# Shaping a minibinder for an Aspergillus glutathione transferase

Our target is a glutathione transferase from Aspergillus: MSLIPKIYGSISSTCTQRVLIVLEELGIDYELISINMRAGVQKSPAYLSEHNPFGVIPAYQDTDTKIFESRAICQYLTVKHGGHLTPPSDPVQVAGFYQAASVEYSYFDPPFKQLAYESLFKSMMGHGEPDASLVSIYQDQIRKCLDYYESILDKQDYLGGTTFSLVDSYHMPWIAFMAVLGLSTELESRKHLRAWWERVEARRSWRSVSGKS

Our starting minibinder is: MKKKVGEMNKEELIDWFFELAWDFSDEIYKEPFDENVFNFEFIAEMLRLYAKNLGEDPEAVEEAIKELLK

Co-folded model of the target and the binder:
């Protein structure tokens, strides 16, 4: 049996990239097993029963366990292998970390995903033209979230606190996709958010995952 | 190791689209896959923007897109 963990996913998937960033940050060797979405492998009975009953990626496996849900995989890796991607046990720092993670899950990820579908992938899949009202709603939700982040990053260097953490890694794939979504000015016009992105995108973990030199 | 958009053939460009669309796999597979419902003109727009953000040669990208749109 292989002793290195396996990630079932795709290098281009935002959710897979979350996990790969963390593996790189922790210096963990891994094997990325590419899943062929065009062939529907993620929806096959074998994949549903063995890896993820909801039929999406990523899925994780090591000698101890199988896990799906990218953020849960990231938490498992930090507990198992240590490191400083999560806060100390201090109640105030733990609360701040979970608050930031919850903001990401509740207010950051959904409007990005919804905007990407409505403005780009809906039309590409032949499902119709973008609904301009929905696009405007999702853009406003993103702007409100980024305004909050701008205010936070005026007072701290990272979204989860004073040091780079899982919270930062959760955001990086969508932030990197902003130009494709027509959101470049939203990043560039917020000086603290821009400075934060410059700090985190320079990390070796992101350069490895994104293929940038 | 990343293959450039401008160096891809039609099948590789379609596969590349599926790689980018992973977050929407449930939306893709609400019905049986049918390549003929894809809006390849809109896919071409996204490919241009993505390749430009990666600094690819625009002439090479346009040649690949011509193959996609045939």
């Amino acid at each position: 049996m292989s002793l290195i963990p396996k990630i079932y996913g795709s290098i281009s998937s935002t959710c897979t990239q979350r996990v790969l960033i963390v593996l790189e940050e922790l210096g963990i060797d891994y094997e990325l097993i590419s899943i062929n979405m065009r062939a529907g492998v993620q929806k096959s009975p074998a994949y549903l029963s063995e890896h993820n009953p909801f039929g999406v990626i990523p899925a994780y496996q090591d000698t101890d366990t199988k896990i799906f849900e990218s953020r849960a995989i990231c938490q498992y890796l930090t507990v198992k292998h240590g490191g400083h991607l999560t806060p100390p046990s201090d109640p105030v720092q733990v609360a701040g970390f979970y608050q930031a993670a919850s903001v990401e899950y509740s207010y950051f990820d959904p409007p990005f995903k919804q905007l990407a579908y409505e403005s780009l992938f809906k039309s590409m899949m032949g499902h119709g033209e973008p609904d301009a009202s929905l696009v405007s709603i999702y853009q406003d939700q993103i702007r409100k979230c980024l305004d909050y982040y701008e205010s936070i990053l005026d007072k701290q260097d990272y979204l989860g606190g004073t040091t780079f953490s899982l919270v930062d890694s959760y955001h990086m794939p969508w932030i990197a996709f902003m130009a494709v979504l027509g959101l470049s000015t939203e990043l560039e016009s917020r000086k603290h958010l821009r400075a934060w992105w410059e700090r985190v995108e320079a990390r070796r973990s992101w350069r490895s995952v994104s293929g940038k030199s | 190791m990343k293959k450039k958009v401008g160096e891809m053939n039609k099948e590789e460009l379609i596969d590349w689209f599926f790689e980018l669309a992973w977050d929407f796999s449930d939306e893709i597979y609400k019905e049986p896959f049918d390549e003929n419902v894809f809006n390849f003109e809109f896919i071409a727009e996204m490919l241009r923007l993505y390749a430009k953000n990666l600094g690819e040669d625009p002439e090479a990208v346009e040649e690949a897109i011509k193959e996609l749109l045939k």

Every structure and binding verdict I describe is a prediction computed from a model of the interface, not a measurement.

## Round 1: F17K+E27D

We set F17K+E27D against the running best, for now the starting design, and its predicted binding is inferior. An aromatic ring on the binder's first helix becomes a positive charge, and an acid on its second helix shortens. Neither design docks convincingly, so contacts can't tell us why.

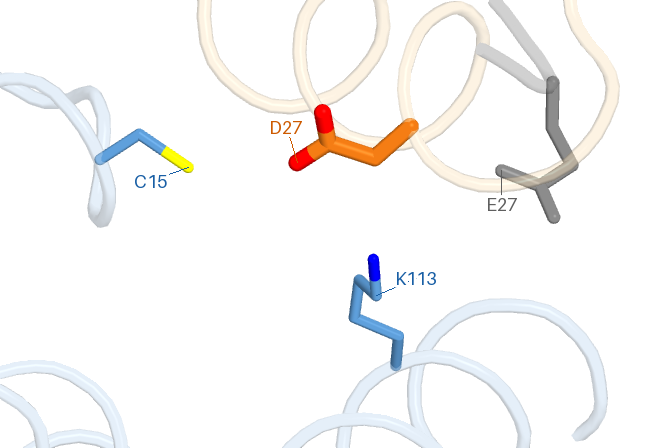
E27D near target C15 and K113, with the old binder laid onto the new pose, the old side chain gray, the new one orange and target residues blue. These views use one predicted model apiece and draw its polar contacts as dashes; the text counts only contacts that most of the models share.

## Round 2: I14K

In the I14K variant, the modelled bond with the target is weaker than in the running best. This first-helix position may prefer a hydrophobic side chain to a charge, but without a reliable pose that remains a guess.

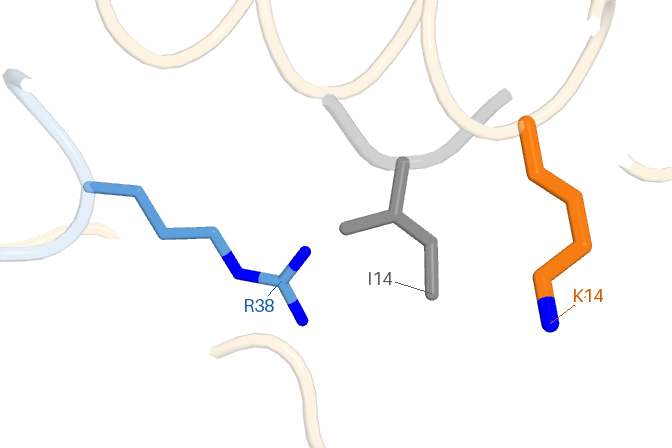
I14K beside target R38.

## Round 3: S25A

Predicted affinity following S25A turns out essentially unchanged. A binder loop loses a hydroxyl, the placement stays uncertain, and we keep the serine.

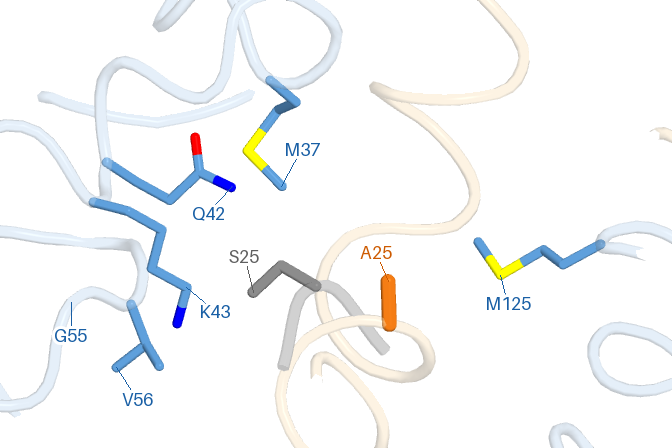
S25A among target residues including M37, Q42 and M125.

## Round 4: E11D

The E11D swap is about neutral for computed binding. The first helix keeps its negative charge on a shorter side chain, still with no settled pose. We stay with the starting design.

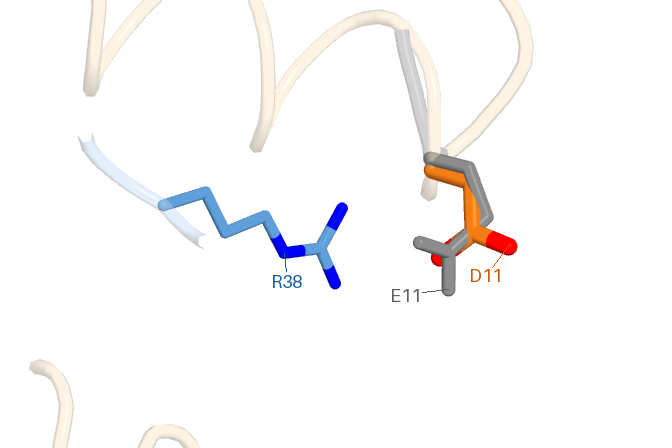
E11D beside target R38.

## Round 5: W16L

If I had to sum up the prediction for W16L, it'd be better, and by a long way. The binder now takes a well-defined pose, yet its new L16, on the first helix, only grazes target S12. I infer that removing the bulky tryptophan lets the helix settle against the target. This becomes our running best.

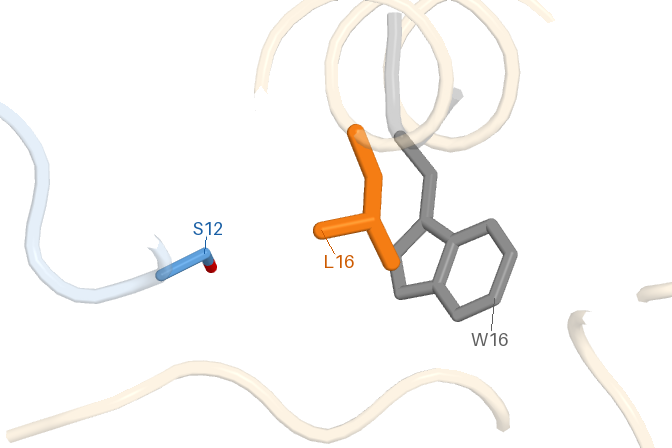
W16L beside target S12.

## Round 6: L20W

My comment on L20W is that it seems to hurt predicted binding badly. Binder L20, a helical turn beyond L16, rests against target F121. Tryptophan keeps that partner and adds target S12 and F177, while binder F42 picks up target L120. The extra contacts don't pay off, perhaps because the large ring crowds the site.

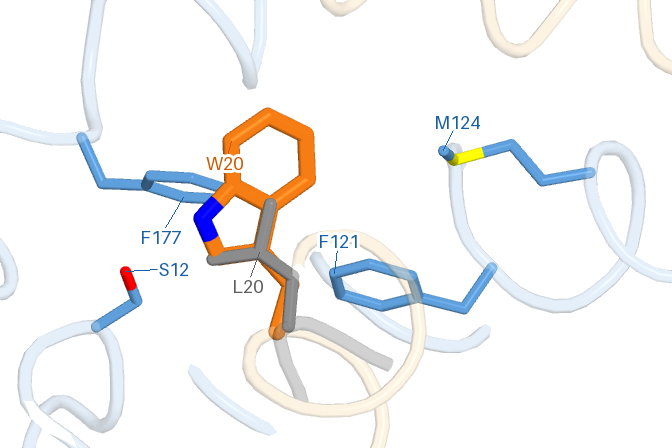
L20W with target S12, F121, M124 and F177.

## Round 7: A21W

We set A21W against the running best, and its computed binding is far inferior. Binder A21, on the first helix, sits against target F121, and with tryptophan there the design no longer docks reliably. A methyl group is probably about all this space can hold.

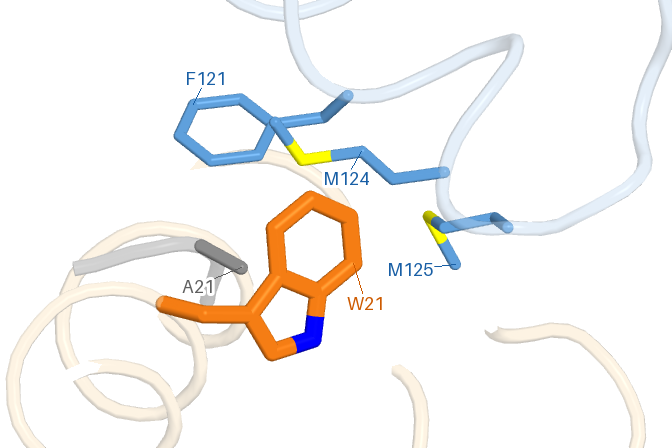
A21W with target F121, M124 and M125.

## Round 8: L20V

In the L20V variant, the predicted bond with the target is much weaker than in the running best. Valine trades target F121 for F177. Elsewhere, binder D15 and W22 gain contacts with target R38 and G55, respectively. Valine is shorter and less comfortable in a helix, so it may lack both leucine's reach and its support for the fold.

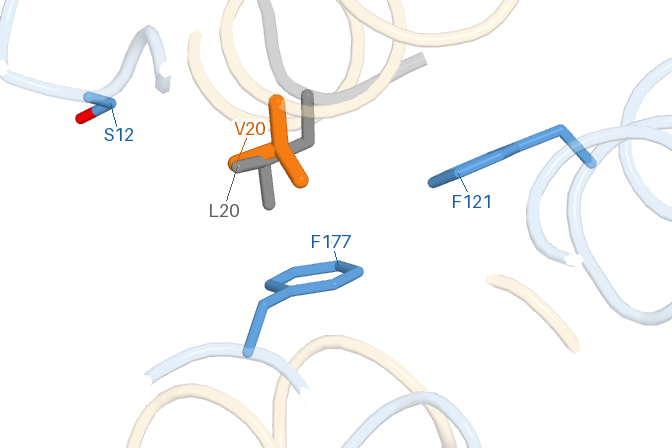
L20V with target S12, F121 and F177.

## Round 9: D26E+G55S

Expected affinity following D26E+G55S turns out about the same. On the binder's second helix, D26 has no consistent partner, and glutamate just brushes target K43. In a binder loop, G55's backbone hydrogen bond to target S213 gives way to serine's faint contact with target K212. New hydrogen bonds, from binder K2 to target S210 and binder N53 to target K212, may compensate. We keep neither swap.

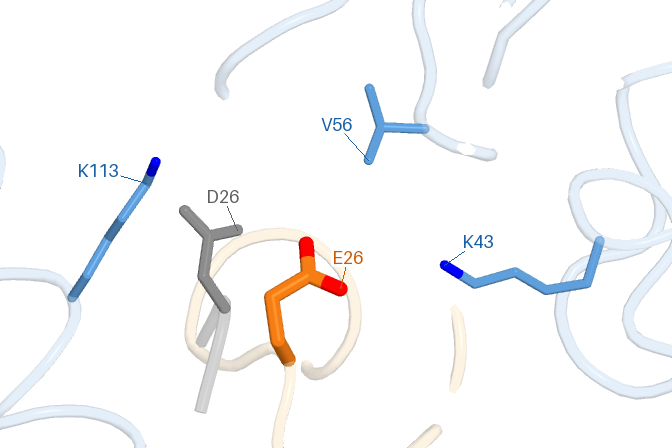
D26E with target K43, V56 and K113.

## Round 10: D23M

The D23M swap hurts modelled binding severely. Binder D23, on the first helix, hydrogen-bonds to target S13 and T14, including T14's backbone. Methionine merely lies against target S12 and S13, and the pose shifts. New packing appears elsewhere, but binder E11 loses its salt bridge to target R38, and binder I14 and K2 lose contacts too. The carboxylate appears to anchor the helix by accepting hydrogen bonds, a job that suits methionine poorly.

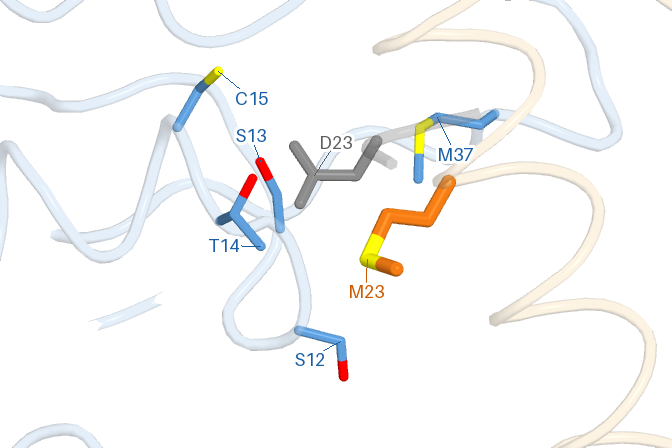
D23M with target S12, S13, T14, C15 and M37.

## Round 11: L20F

In a word, the prediction for L20F is worse. Phenylalanine keeps target F121 and adds S12 and F177, but binder F24 loses target W174, binder Y50 loses target F177, and binder E19 moves its packing from target S10 to S12. With two larger side chains and a smaller one all falling short, I suspect leucine's particular shape matters here.

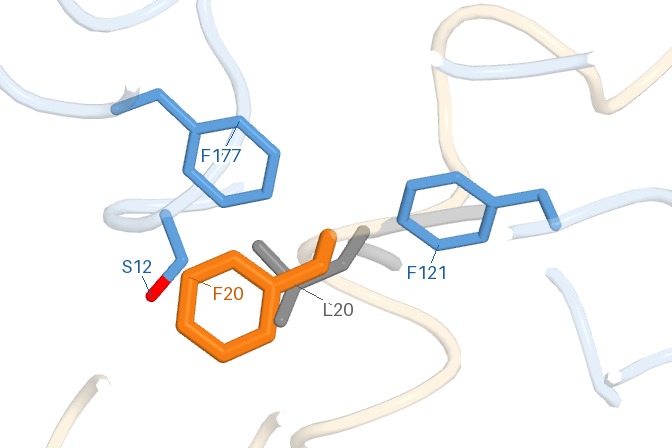
L20F with target S12, F121 and F177.

## Round 12: F38N+G55N

My note on F38N+G55N is that it seems to hurt computed binding greatly. Both swaps lie in binder loops. F38 leans on target M125, whereas asparagine finds no lasting partner. Position 55 again exchanges its hydrogen bond to target S213 for a light touch on target K212. A similar exchange is tolerated in round 9, so I suspect the lost hydrophobic ring, though neither swap is tested alone.

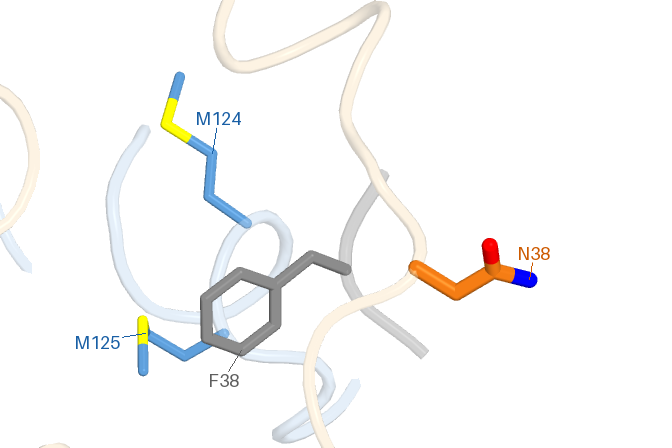
F38N with target M124 and M125.

## Round 13: W22S

Set against the running best, W22S shows superior predicted binding. Binder W22, on the first helix, lies against target M37. Serine instead hydrogen-bonds to target S13 and contacts target I57, while binder S25 gains a hydrogen bond to target Q42. Some packing on target W174 and V180 is lost, but a small polar residue seems to suit this hydroxyl-rich loop of the target. We carry W22S forward with W16L.

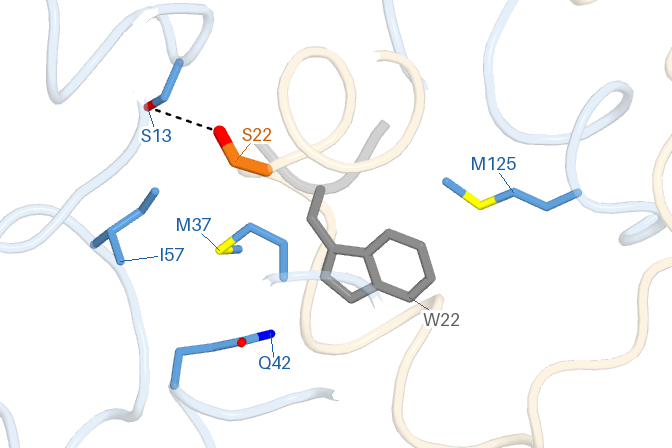
W22S among target residues including S13, M37, Q42 and I57.

## Round 14: F18D+F38Y

With F18D+F38Y, the bond with the target is expected to be weaker than in the running best. Binder F18, on the first helix, covers target M37 and R38, and aspartate keeps only R38. Binder E35 also loses its salt bridge to that arginine, and hydrogen bonds to target S10 and Q42 disappear. Tyrosine in the binder's loop preserves the contact with target M125, so F18D is the likelier cause, though we can't separate the two.

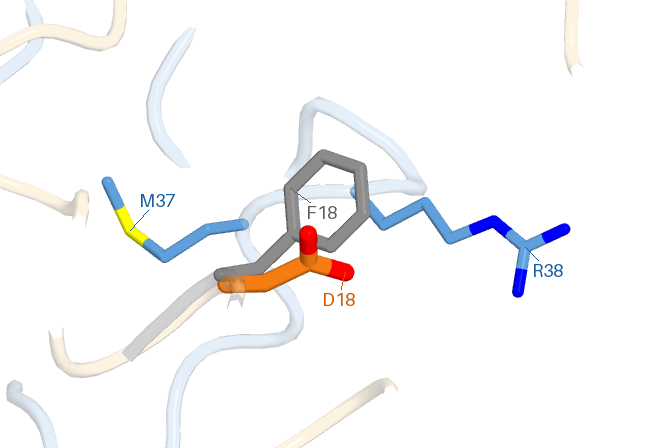
F18D with target M37 and R38.

## Round 15: F42L

Computed affinity following F42L turns out roughly unchanged. On the binder's third helix, either side chain meets target S123, so the ring seems dispensable. Binder E19 loses its hydrogen bond to target S10 at no evident cost. The running best stands.

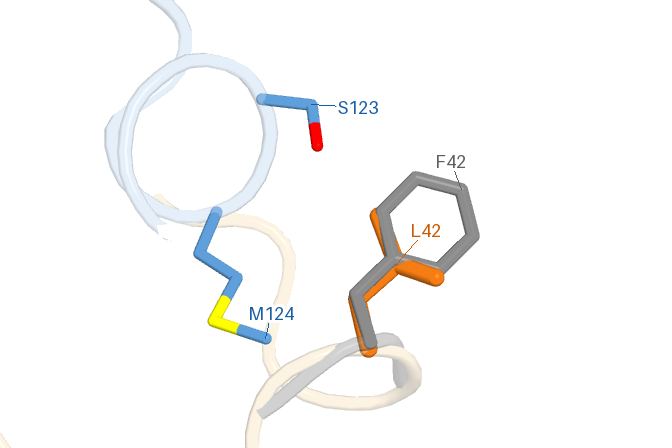
F42L with target S123 and M124.

## Round 16: F24A+L49V

The F24A+L49V pair helps predicted binding. At the end of the binder's first helix, alanine gives up target K113 but keeps target A116, Y117 and F121. On its third helix, L49 only skims target V180, whereas valine nestles against both A179 and V180. Binder D23 gains a hydrogen bond to target S13 as binder S22 loses its own, and the contacts gained in round 13 with target I57 and Q42 also go. Smaller hydrophobic side chains may let the surfaces fit more closely, but neither swap gets the credit alone. We keep both.

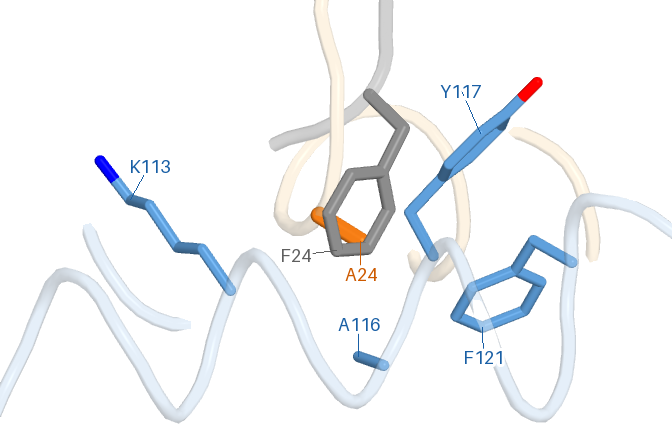
F24A with target K113, A116, Y117 and F121, the old binder laid onto the new pose.

## What this target wants

The overall best design is W16L+W22S+F24A+L49V, which has a confidently modelled interface and is predicted to bind far better than the start.

Its sequence is: MKKKVGEMNKEELIDLFFELASDASDEIYKEPFDENVFNFEFIAEMLRVYAKNLGEDPEAVEEAIKELLK

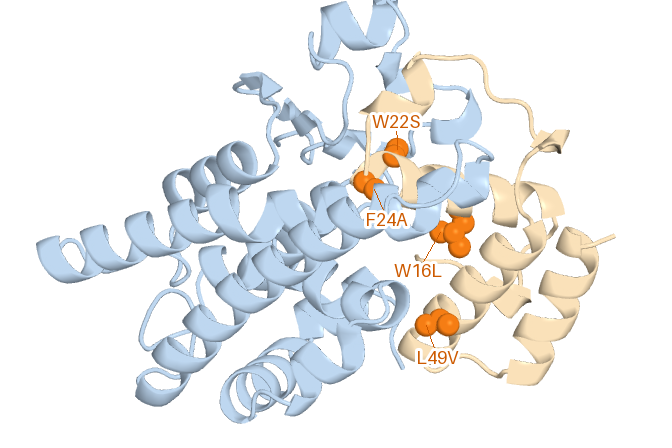
The whole final complex, with the target pale blue, the binder pale orange and side chains that differ from the start as orange spheres.

The predictions favor a binder whose first helix matches both polar and hydrophobic parts of the target. On the polar side, they favor aspartate at binder position 23, hydrogen-bonded to target S13 and T14. Nearby, binder F18 covers target M37 and R38, while binder E11, D15 and E35 form salt bridges with that arginine and binder I14 lies against it.

On the hydrophobic side, binder F17, L20, A21 and A24 surround target F121, with leucine preferred at 20 and a small side chain at 21. An aromatic ring at binder position 38 meets target M125. On the binder's third helix, position 42 accepts phenylalanine or leucine, and V49 fits against target A179 and V180.

The predictions argue against tryptophan at binder positions 16, 20, 21 and 22, against trading D23's hydrogen bonds for hydrophobic packing, and against lysine at 14. Less certainly, since the swaps come in pairs, they disfavor charged or small polar replacements for the binder's rings at 17, 18 and 38. Overall, they favor trimming excess bulk while keeping the polar anchor and the hydrophobic side chains that already fit.